# Designing a minibinder against RimI from Streptomyces wuyuanensis

This site asks a binder to combine two kinds of chemistry. Much of it is made of glycine, alanine and proline, which offer little side chain to grip, while charged residues around them need polar partners or access to water. The target is the ribosomal protein S18 acetylase RimI from Streptomyces wuyuanensis, and the binder has 69 residues. All structures and outcomes here are computational predictions, and none comes from an assay.

Target sequence: MSDLRTRAAGPADLDAVLAFWKTAAEGTSISDDRDGVERLVARDPAALILAERDGALVGTVIAGFDGWRCHLYRLAVRPDHRRQGIAGALLRAAEERFLRLGGRRGDAMVLDRNESAHPAWRAAGYAPEPQWSRWVKPLA

Starting binder: GYKIKETNEPDFKALFLVDEDTNKKTLAAVEYGGKYYVIYFDDGYPDYAEKISEKEAKEYEELIYKLAQ

A model of the two together, with the target as the first chain:
């Protein structure tokens, strides 16, 4: 039995995190570059949460708090470590952080094509808000 | 022991197996969007969901009822 540990990422972790996302994360993100993640951690040192087992990175979540709202990004588990409670531990750590910061509601972006994720998010108490849609514009 | 919690919404129907001592979910049989899933929980949080057949969903429902006896 190996203990699962969660902790905040520091600058020295970021190359490993970026490499981890290439194999473990679903979808793509314009913000998945080194400069972007460096800015995230510099602005909010506790936002990027890592899960480790035996010194190895096995999962991530970004528990983003912009001073007003709580946002989950990059919830990912190493493929060969799935179904071992890691996603749940990361979500718990993120939600505990939001509560400590005074957050009242969390949100997540869930890929439509990831069908099995939807009932899991519903079971965690999240629900879609179809009265809203997300409109985006590239700024660079 | 275990107990049962049900949710019966038009788009989300779930039968949860709940640990009586901790009040935490452990397992669920779910119908969502006309499809069936089993959801496994760790420490009360969903860990993963697996798409299953309707027949398998009924088998999980029977297991949940049996474990909650």

The binder lays its β-strands across two target helices, one running through G88 and R92 and the other through P119 and A123, and reaches the R83–G85 loop that leads into the first. Each step makes one edit to the parent sequence, meaning the best design so far.

## Step 1: F16D

Binder F16, on strand 2, only grazes target A123. With aspartate in its place, predicted binding is unchanged and the parent sequence stays. D16 makes no lasting target contact, so the ring probably contributes little to the interface.

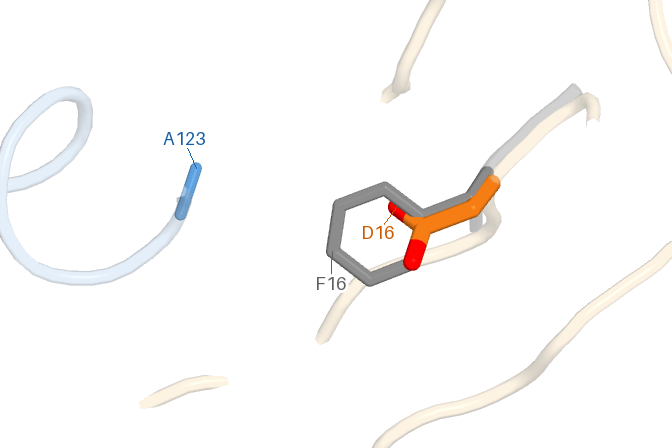
F16D near target A123, with the old side chain gray, the new one orange and target residues blue. These views use one predicted model apiece and draw its polar contacts as dashes; the discussion ignores those that don't recur across predictions.

## Step 2: A49H

Binder A49, on strand 5, rests against target S116. The histidine variant ranks lower and is dropped. H49 does form a hydrogen bond to the S116 backbone, but that may not repay the cost of fitting a polar ring into a space suited to a methyl group.

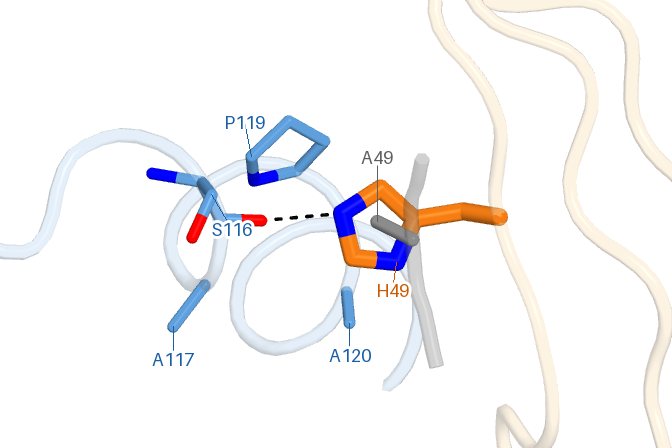
A49H with target S116, A117, P119 and A120.

## Step 3: Y37N

On strand 4, binder Y37 lies against target P119. Asparagine is expected to reduce affinity sharply, and tyrosine stays. The variant has no reliably predicted binding position, so its contacts cannot be read. Aromatic faces pair well with proline rings, and a short amide probably cannot replace that support.

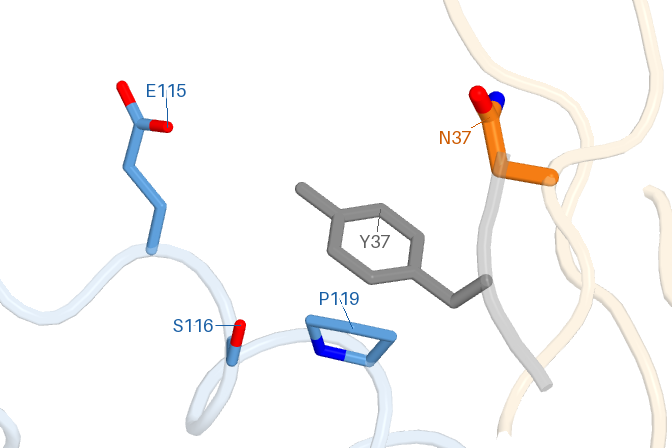
Y37N, overlaid on the earlier design's pose, with target E115, S116 and P119.

## Step 4: K66E

K66 sits in the binder's helix and has no persistent contact with the target. Reversing its charge leaves predicted binding about the same, and the edit is not kept. E66 makes no stable contact either, which likely explains the indifference.

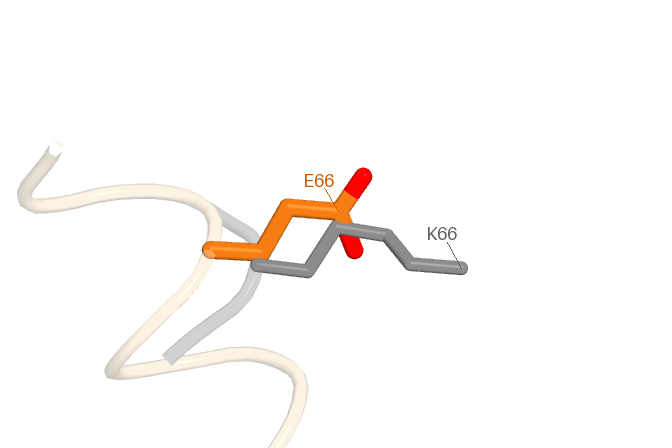
K66E, with no target residue close enough to draw.

## Step 5: D47Q

Binder D47, on strand 5, touches target R83 and G85 and hydrogen-bonds to the backbone of Q84 and G85. Glutamine brings a predicted loss and is discarded. Q47 retains only the packing on G85, and binder D42 loses its own contact with that glycine. Backbone NH groups at the start of a helix favor a compact anion, so a longer, neutral amide is probably a poor substitute.

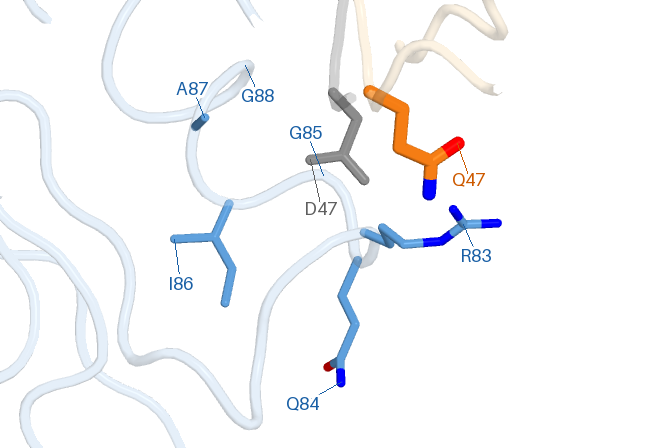
D47Q beside target residues R83 through G88.

## Step 6: E9W

Binder E9, on strand 1, forms a salt bridge with target R122. The tryptophan variant ranks about level, so the parent sequence stands. W9 packs against the same arginine and binder F12 gains contact with target P119, while binder K25 loses a hydrogen bond to the target A123 backbone. These gains and losses appear to cancel.

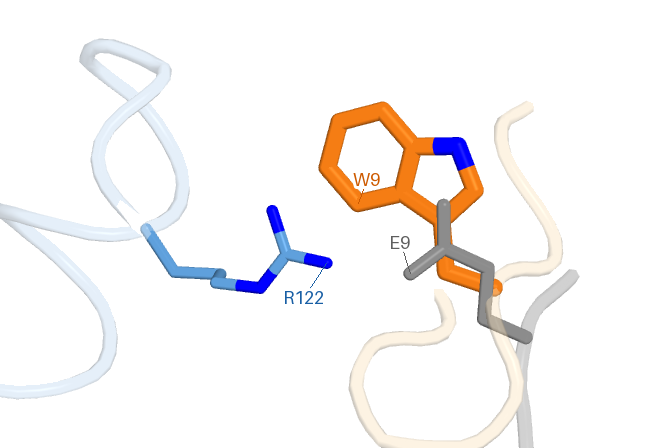
E9W next to target R122.

## Step 7: Y37W

Binder Y37 has target P119 as its packing partner. Tryptophan is expected to enhance affinity, and this variant becomes the parent sequence. W37 keeps P119 and also covers target E115 and S116. Read alongside the asparagine result, this suggests that the position rewards a broad aromatic face spread along the helix.

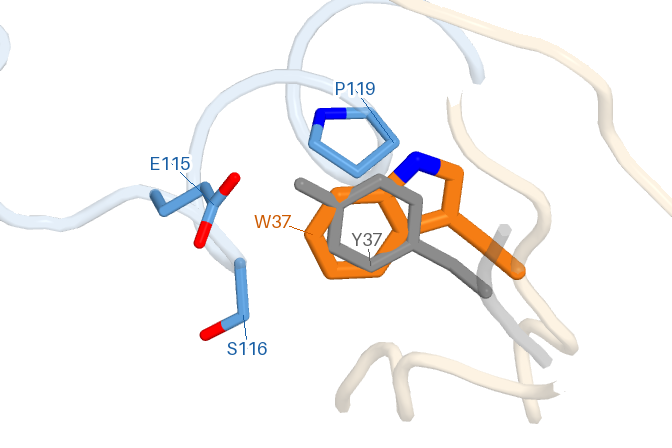
Y37W with target E115, S116 and P119.

## Step 8: Y45L

Binder Y45, on strand 5, spans target G88, L91, R92 and E95, and hydrogen-bonds to E95. Leucine is predicted to destabilize the complex and is not adopted. L45 reaches only G88 and R92, and a new hydrogen bond from the binder D43 backbone to R92 does not compensate. Leucine seems too short to cover this stretch of helix, and it has no hydroxyl for E95.

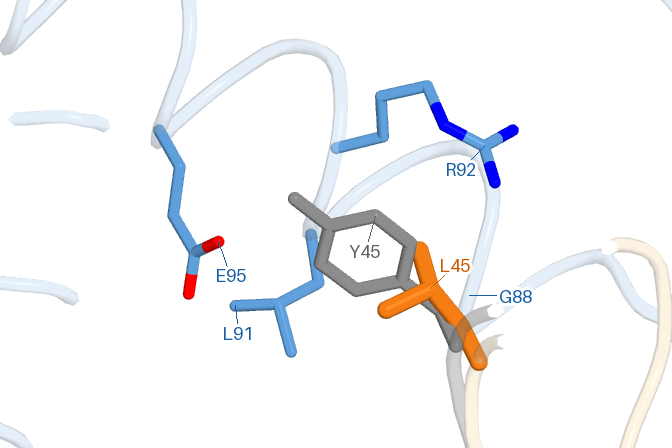
Y45L with target G88, L91, R92 and E95.

## Step 9: F12D

On strand 2, binder F12 leans on target R122. Predicted binding is reduced with aspartate, so phenylalanine remains. D12 touches R122 and forms a salt bridge with it, but binder E9 and D11 both lose theirs. The new acid apparently competes for an arginine that already has partners, while the aromatic surface is given up.

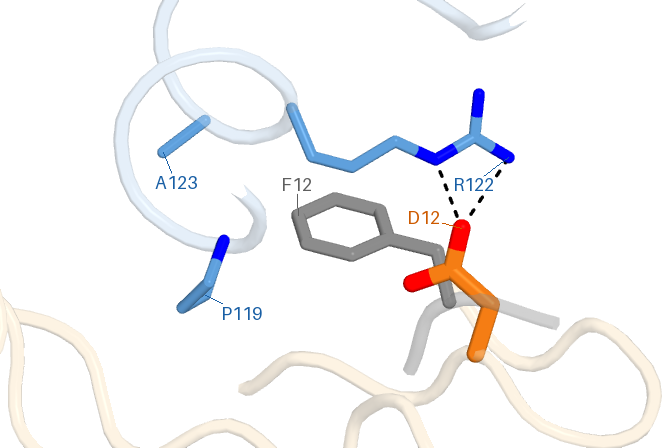
F12D with target P119, R122 and A123.

## Step 10: F12E

Glutamate now replaces the same F12 ring that lies against target R122. This variant also ranks lower and is set aside. E12 packs and pairs with R122, and the bridge from binder E9 disappears. Both acid lengths fall short, suggesting that a ring serves this position better than another negative charge.

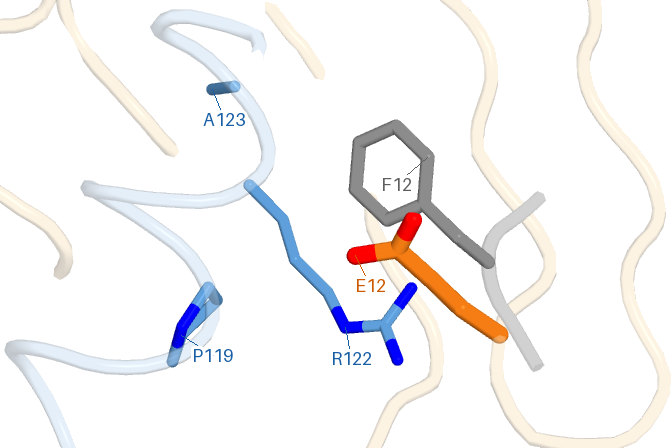
F12E with target P119, R122 and A123.

## Step 11: D42S

Binder D42, on strand 4, sits against target G85. Serine gives a predicted gain and enters the parent sequence. S42 still touches G85, while binder D47 adds hydrogen bonds to the backbone of target I86 and A87. D47 gives up its packing on target R83, and binder K51 loses a salt bridge to target E115. Removing a nearby negative charge plausibly lets D47 settle more deeply against the start of the helix.

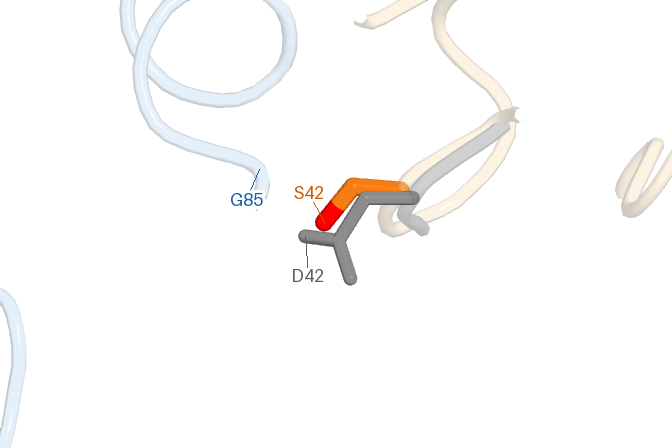
D42S beside target G85.

## Step 12: D47M

Binder D47 now hydrogen-bonds to the target backbone from Q84 through A87 and packs on G85. Methionine causes a large predicted loss and is rejected. M47 touches Q84 and G85 without any of those bonds, and binder S42 loses contact with G85. Small packing gains at binder P46 and A49 do not offset this. As with glutamine, the likely cause is the missing carboxylate.

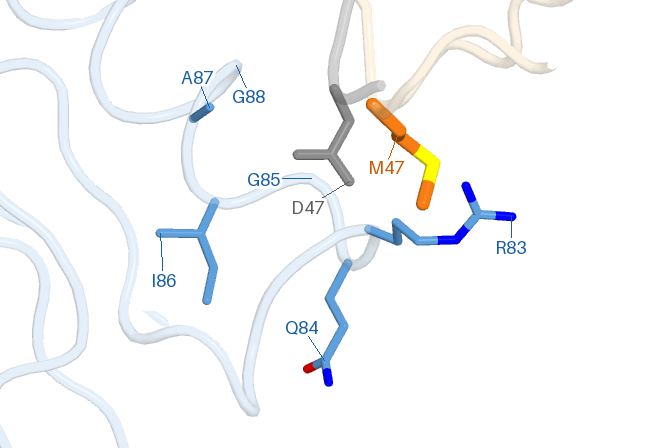
D47M beside target residues R83 through G88.

## Step 13: T7E

Binder T7 lies on strand 1 and has no regular target partner. Glutamate leaves the ranking essentially unchanged, and threonine is retained. E7 finds no partner either, so the added charge seems to have nothing on the target to act on.

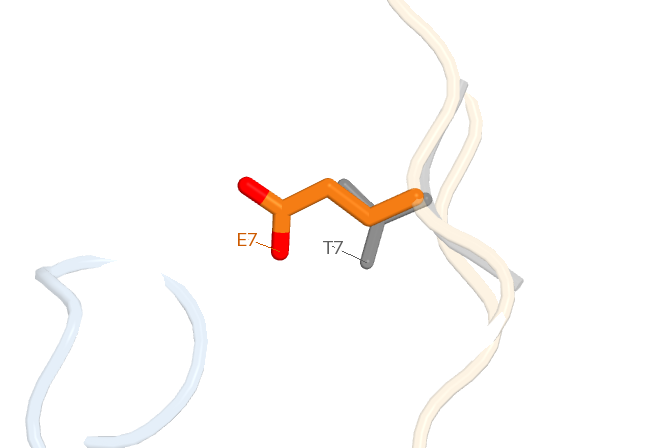
T7E, with no target residue near enough to show.

## Step 14: F41Q

Binder F41, on strand 4, covers target A123. Glutamine is expected to reduce affinity and is not carried forward. Q41 holds no stable contact, and binder K25 loses its bond to the A123 backbone, although binder P46 picks up A123 and K51 regains target E115. The alanine's methyl group probably prefers a nonpolar ring to a flexible amide.

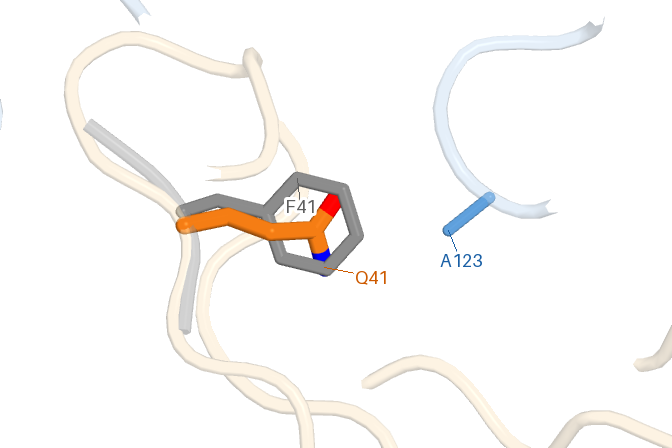
F41Q beside target A123.

## Step 15: A49L

In the current parent sequence, binder A49 just brushes target S116, P119 and A120. The leucine variant ranks far lower, so alanine stays. L49 packs on S116 and P119, and binder P46 and D47 gain some packing. However, binder I39 loses target A123, S42 loses G85, and D47 loses its bond to I86. Since histidine also brings a predicted loss, bulk here probably wedges the sheet out of its preferred position.

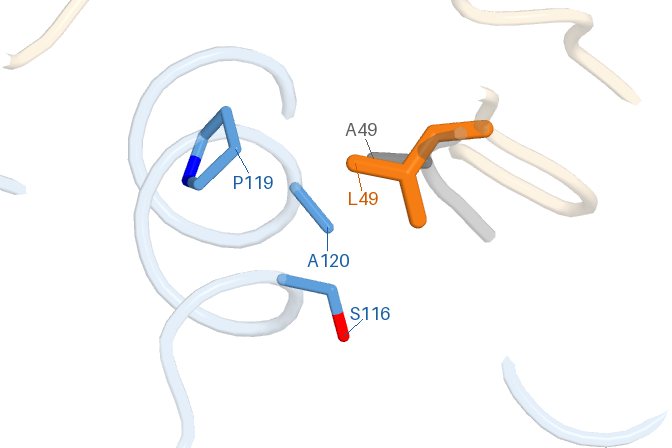
A49L with target S116, P119 and A120.

## Step 16: Y48Q

Binder Y48, on strand 5, lies against target R83. With glutamine, predicted binding is unchanged, and the parent sequence is retained. Q48 touches target R82 and hydrogen-bonds to the R83 backbone, while nearby packing shifts in both directions. This edge of the interface seems to accept either aromatic or polar contact.

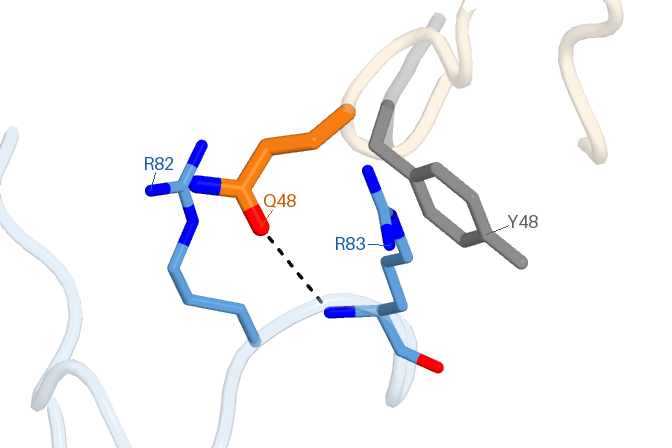
Y48Q with target R82 and R83.

## Step 17: V30A

Binder V30, on strand 3, makes only glancing contact with target P119. Alanine is predicted to stabilize the complex and is kept. A30 has no lasting target contact itself, but binder A49 now packs on P119. Trimming the valine may let the sheet sit closer, though the contacts do not establish the cause.

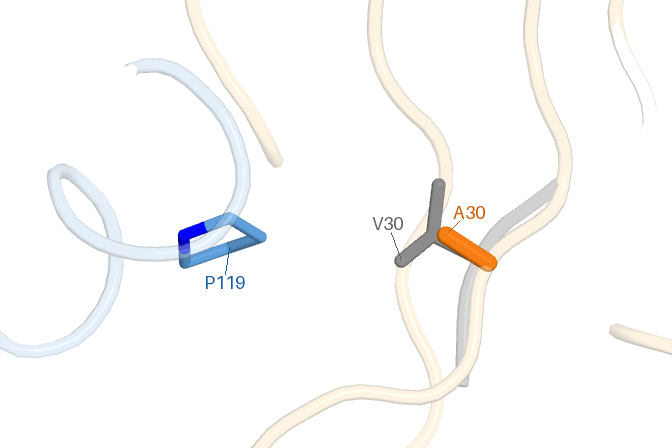
V30A near target P119.

## What this target wants from a binder

The best design carries Y37W, D42S and V30A. It ranks far higher than the start, and its interface is predicted with confidence.

Final binder: GYKIKETNEPDFKALFLVDEDTNKKTLAAAEYGGKYWVIYFSDGYPDYAEKISEKEAKEYEELIYKLAQ

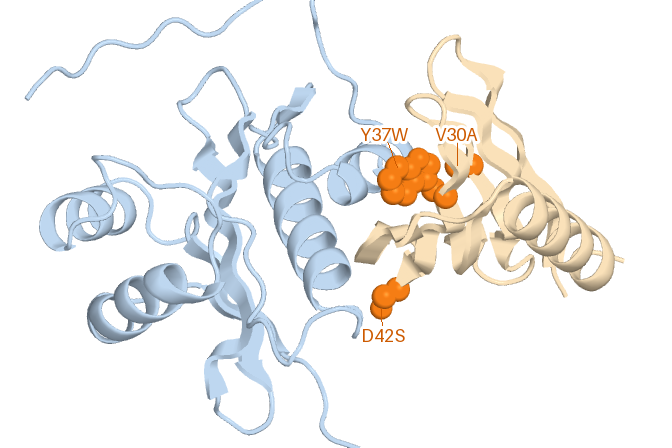
The final complex, with the target pale blue, the binder pale orange and side chains that differ from the start as orange spheres.

The predictions favor aromatic cover on both target helices: binder W37 over E115, S116 and P119, F41 on A123, F12 on R122 and A123, and Y45 across G88, L91, R92 and E95. Binder Y32, I39 and P46 add packing but are untested by edits, as are the salt bridges from binder K35, D43 and E50 to target E115, R92 and R83.

The central polar anchor is binder D47, which in the final model hydrogen-bonds to the target backbone from Q84 through G88. The predictions favor aspartate there, a small neutral serine at binder position 42, and alanine at positions 30 and 49. They disfavor bulk at 49, acids at 12, neutral replacements at 47, and swapping the rings at 37, 41 or 45 for smaller side chains. Binder positions 7, 9, 16, 48 and 66 each tolerate the one substitution tried. A new hydrogen bond or salt bridge is not in itself a predicted gain, so each should be weighed against the contacts it displaces.